Scientist: The surface this binder covers is a stretch of strands with neighbouring loops and a helix, where hydrophobic side chains lie among charged ones. It belongs to a T1SS associated transglutaminase from Vibrio ishigakensis.

Target sequence: MVNTINNHYNNTYSYEYDKNIYNTSDFWATPEEFKANMKGDCEDFAIAKFFELKNFGFQDVKLLLVTTQRNTKHMVASVTIHNTVYILDNARDHISYLEERKDLRFEIAFNETDVWAGHGHNSTNTIPMRLKKFQRVLKAR

Starting minibinder: SILDVMRQAKIDDPDQAKELFEILLDALIDFFESDPDEASPDTKVVQDAINHYVDNGGKAKAFKAKVKELLAQQ

Colleague: All structures and binding changes here are computed, not measured. Each candidate is compared with the template, the best design so far.

Scientist: The binder's Phe32, in helix 2, rests against the target's Leu65, Lys73 and Glu107. Does p.Phe32Ala hold the target more firmly?

Colleague: No, less firmly, by prediction. Alanine touches target Leu65 and Ile108, and the binder shifts. The ring probably fills space that a methyl cannot.

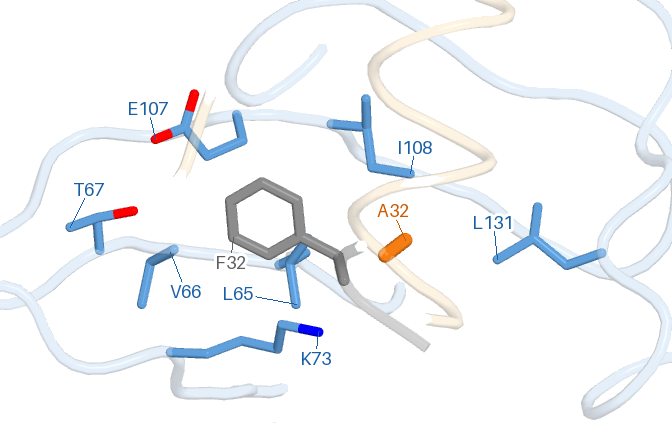
p.Phe32Ala near Leu65, Lys73 and Glu107, with the old side chain gray, the new orange and target residues blue. The close-ups each come from a single predicted structure, whose polar contacts are dashed; the text follows the consensus of the predictions, so the two can differ.

Scientist: Arg7, in helix 1, touches target Asn122 and hydrogen-bonds to Ser123's backbone. Is p.Arg7Phe bad news?

Colleague: Yes, predicted binding falls. Phenylalanine keeps the Asn122 contact but cannot make that hydrogen bond, which may explain the loss.

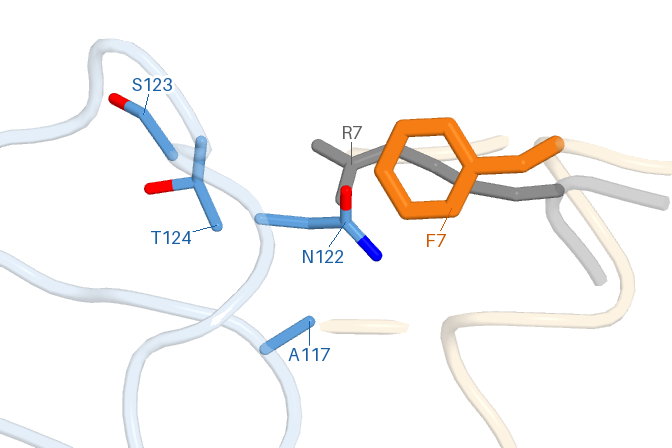
p.Arg7Phe near target Asn122 and Ser123.

Scientist: Back at Phe32, against target Leu65, Lys73 and Glu107, what would you anticipate from p.Phe32Ile?

Colleague: A large predicted decline, with no reliable placement of the binder. Hydrophobicity alone seems insufficient; the ring's size and flatness probably matter.

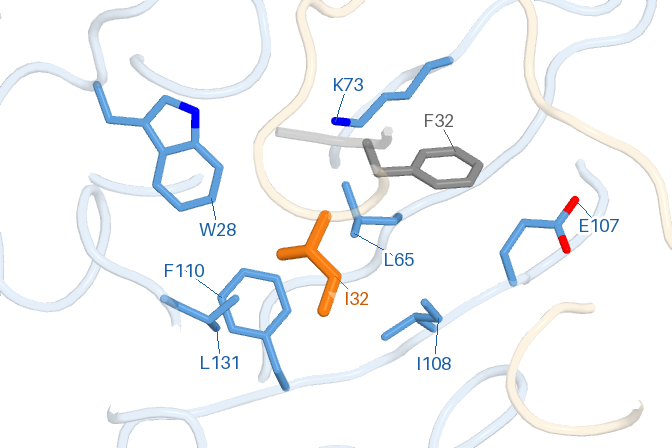
p.Phe32Ile near target Leu65, Lys73 and Glu107.

Scientist: Pro36, in the loop after helix 2, lies against target Asp41, Cys42 and Glu43. Would p.Pro36Asp bind better or worse?

Colleague: Neither; the prediction is about the same. Aspartate only grazes target Lys73, so proline's contacts appear dispensable.

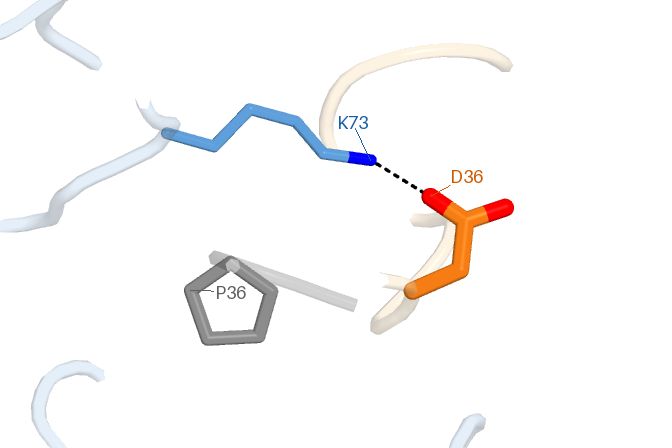
p.Pro36Asp near target Lys73, with the old binder overlaid on the new pose.

Scientist: Glu33, in helix 2, touches target Trp28, Leu131 and Lys133 and hydrogen-bonds to the backbone of Lys132 and Lys133. Does p.Glu33Ile grip more firmly?

Colleague: No, less firmly in the model. Isoleucine touches target Trp28, Leu65 and Lys133, but the binder shifts and the hydrogen bonds vanish. That backbone probably needs a polar partner.

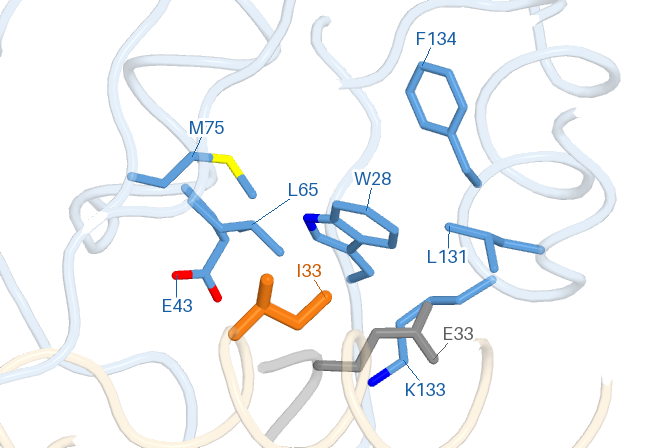
p.Glu33Ile near target Trp28, Leu65 and Lys133.

Scientist: Leu25, also in helix 2, meets target Thr124 and Thr126. Is p.Leu25Thr bad news?

Colleague: No, neither good nor bad, as computed. Threonine contacts target Ile127 instead, suggesting that this spot tolerates a smaller, more polar residue.

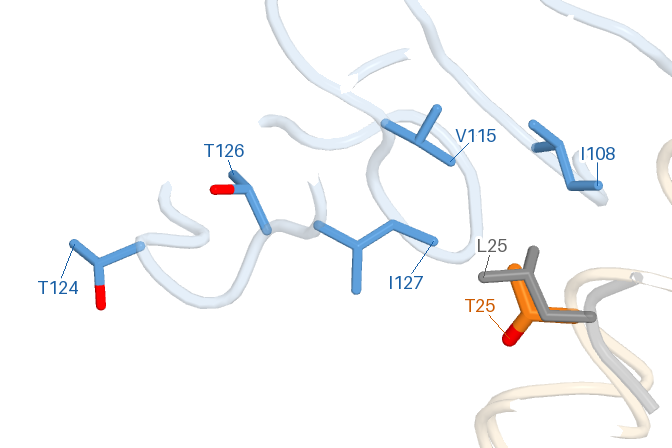
p.Leu25Thr near target Thr124, Thr126 and Ile127.

Scientist: What do you expect from p.Pro36Glu, replacing the proline beside target Asp41, Cys42 and Glu43?

Colleague: A predicted improvement, so this becomes the template. Glutamate merely brushes target Ser25 and Lys73, while the binder's Phe32 gains Val66 as a partner. These contacts don't clearly explain why it helps when aspartate doesn't.

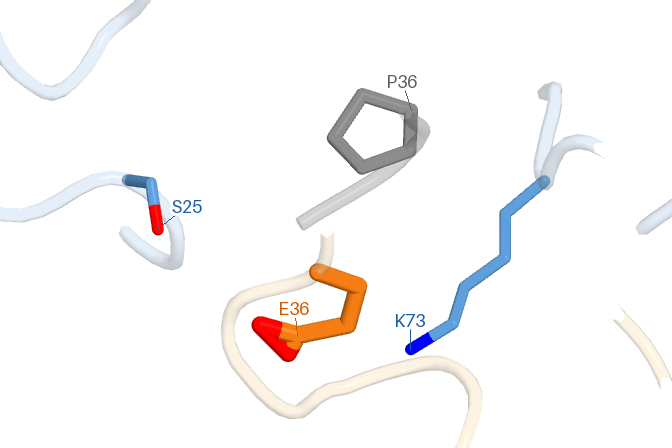
p.Pro36Glu near target Ser25 and Lys73, with the old binder overlaid on the new pose.

Scientist: Ala62, in helix 4, has no lasting target contact. Is p.Ala62Leu better or worse?

Colleague: Neither, by prediction. Leucine also stays clear of the target, so its extra bulk presumably has nothing to bury against there.

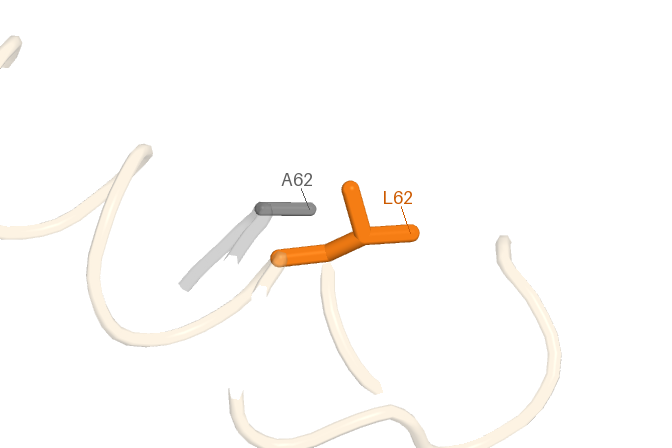
p.Ala62Leu, with no target residue close enough to draw.

Scientist: Ala39, in the loop, just grazes target Asn71. Does p.Ala39Trp tighten the hold?

Colleague: No, the modelled hold is far weaker. Tryptophan finds no stable partner, the binder shifts, and its Glu33 loses target Trp28. The large ring may disturb the loop's fit.

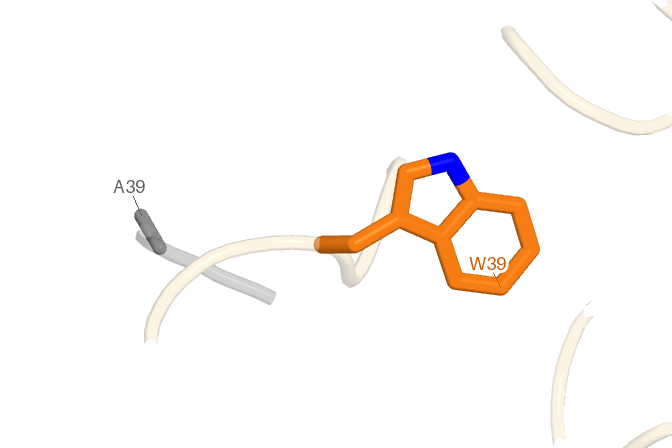
p.Ala39Trp, with the old binder overlaid on the new pose and no target residue close enough to draw.

Scientist: Ser1, at the binder's tip, lightly touches target Arg105, Phe106, Glu107, Ala117 and Gly118. Is p.Ser1Ala bad news?

Colleague: No, it's neutral in the prediction. Alanine still skims the first three, so the hydroxyl seems to contribute little.

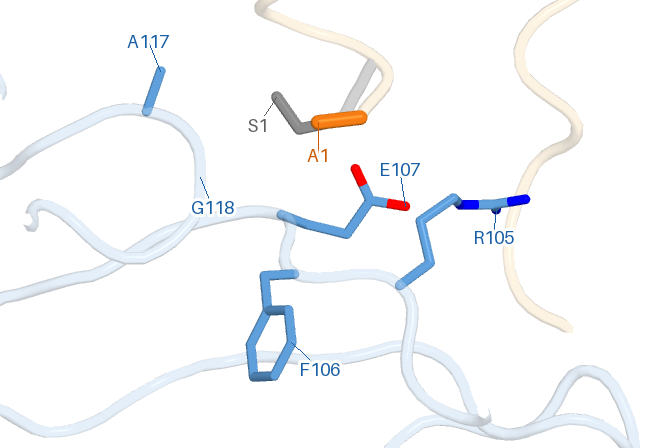
p.Ser1Ala near target Arg105, Phe106 and Glu107.

Scientist: Lys44, in helix 3, makes no consistent target contact. What would you anticipate from p.Lys44Leu?

Colleague: An improvement in predicted binding, and it joins p.Pro36Glu in the template. Leucine settles against target Asn71 and the binder shifts. Helix 1 loses contacts with target Glu107 and Ala117, while helix 2 gains them with Ala117 and Ile127. The benefit may come from this reseating as well as leucine's own packing.

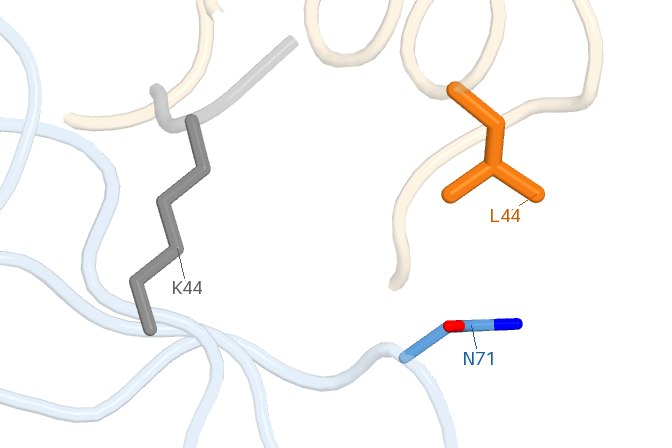
p.Lys44Leu near target Asn71, with the old binder overlaid on the new pose.

Scientist: Glu33 still nestles by target Trp28 and Leu131, bonding to the backbone of Lys132 and Lys133. Would p.Glu33Gln bind better or worse?

Colleague: About the same, as modelled. Glutamine keeps those hydrogen bonds. Taken with the isoleucine result, this suggests that hydrogen bonding matters more than charge.

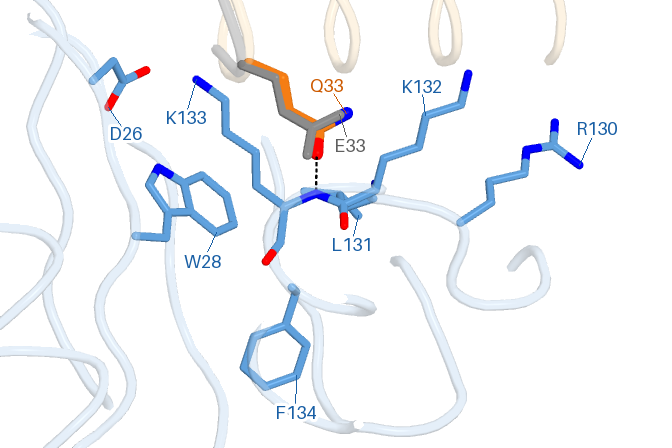
p.Glu33Gln near target Trp28, Lys132 and Lys133.

Scientist: Ile29, in helix 2, now sits against target Ile108 and Leu131. Does p.Ile29Val bind more firmly?

Colleague: No, less firmly, the prediction says. Valine keeps both partners, but with one carbon fewer it probably fills this hydrophobic patch less well. The binder's Glu33 also loses target Trp28.

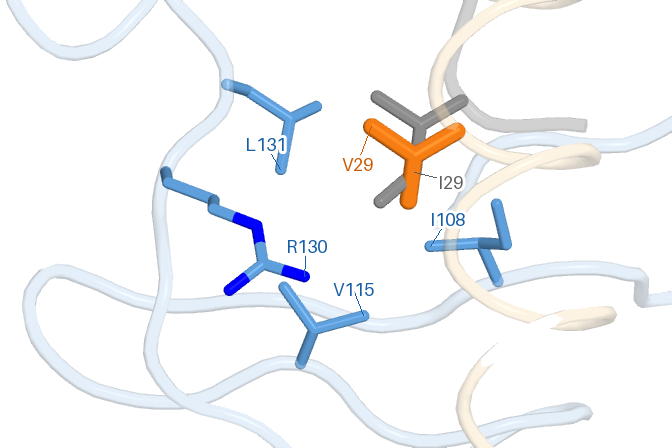
p.Ile29Val near target Ile108 and Leu131.

Scientist: Ala39 now shares a backbone hydrogen bond with target Asn71. Is p.Ala39His bad news?

Colleague: Yes, very bad news for predicted binding. Histidine leans on Asn71 without that bond, and the binder's Leu25 and Ile29 lose target Ile108. As with tryptophan, the loop seems unable to accommodate a ring.

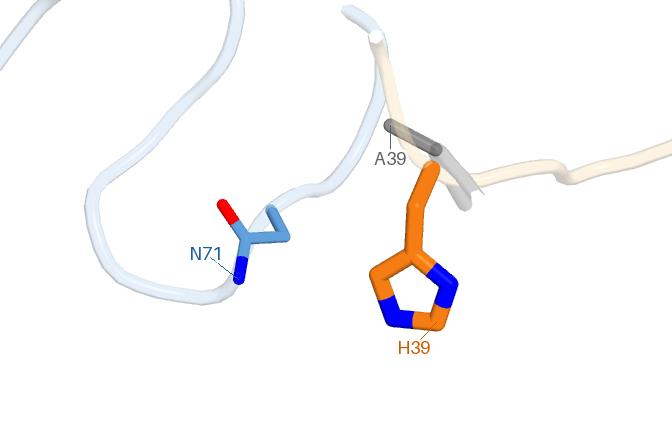
p.Ala39His near target Asn71.

Scientist: Ile23 is in helix 2 but doesn't steadily touch the target. What do you expect from p.Ile23Leu?

Colleague: Essentially no predicted change. Leucine makes no lasting contact either, and a similar side chain away from the interface probably alters little.

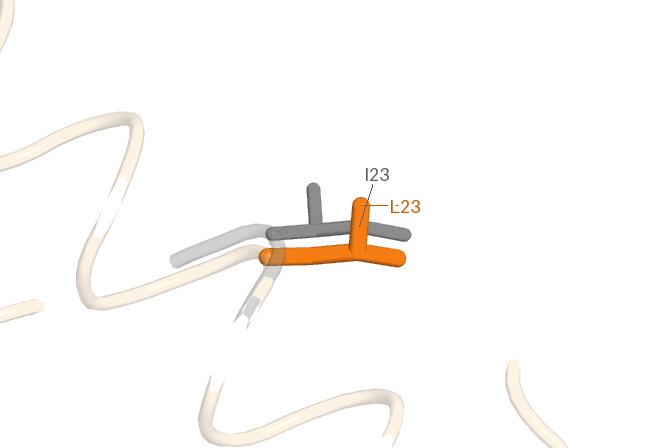
p.Ile23Leu, with no target residue close enough to draw.

Scientist: Gln47, in helix 3, rests on target Glu107. Would p.Gln47Met bind better or worse?

Colleague: Better, by prediction, so the template takes it too. Methionine keeps Glu107, adds target Thr67 and Arg105, and hydrogen-bonds to Arg105 through its own backbone. Its flexible, nonpolar chain probably suits the carbon-rich parts of these polar residues.

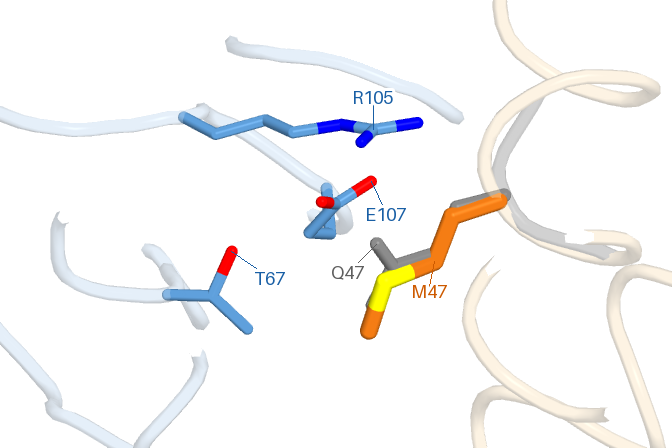
p.Gln47Met near target Thr67, Arg105 and Glu107.

Scientist: Asp35, in the loop, hydrogen-bonds to target Ser25. Does p.Asp35Glu hold more firmly?

Colleague: No, just as firmly in the model. Glutamate only skirts target Thr24, Ser25 and Lys73, so that hydrogen bond appears expendable.

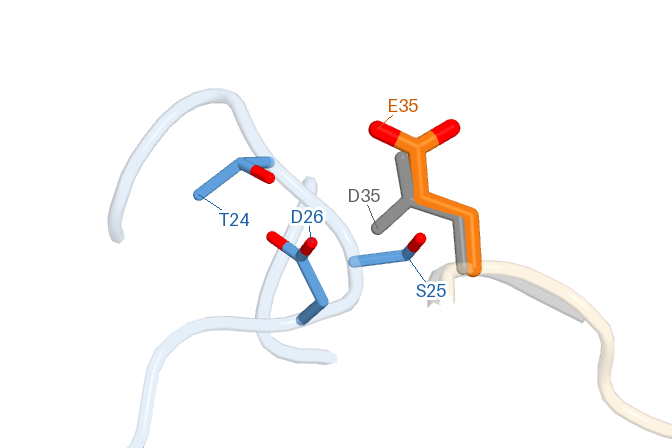
p.Asp35Glu near target Thr24 and Ser25.

Scientist: Which design comes out best overall?

Colleague: The one carrying p.Pro36Glu/p.Lys44Leu/p.Gln47Met. It has a confidently modelled interface and is predicted to bind far better than the starting design.

Final sequence: SILDVMRQAKIDDPDQAKELFEILLDALIDFFESDEDEASPDTLVVMDAINHYVDNGGKAKAFKAKVKELLAQQ

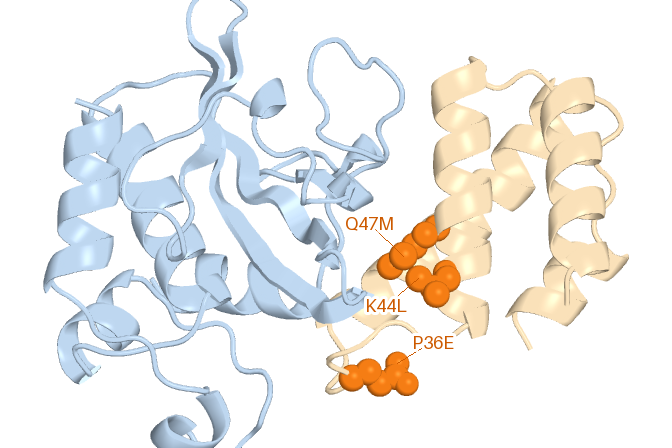
The final complex, with the target pale blue, the binder pale orange and side chains differing from the start as orange spheres.

Scientist: So what does this target want from a binder?

Colleague: The predictions favor an interface centred on helix 2. Binder position 32 wants phenylalanine's ring against the target's strands around Leu65, and position 29 prefers isoleucine to valine against Ile108 and Leu131. Position 33 needs a hydrogen-bonding side chain, glutamate or glutamine, for the backbone of target Lys132 and Lys133.

In the following loop, they favor glutamate at 36 and a small alanine at 39, whose backbone pairs with target Asn71. In helix 3, they favor nonpolar side chains: leucine at 44 against target Asn71, and methionine at 47 across Thr67, Arg105 and Glu107. Arginine beats phenylalanine at 7 in the starting design, although helix 1 makes no steady contact in the final one.

They argue against shrinking the side chains at 29 or 32, making 33 hydrophobic, or putting a bulky ring at 39.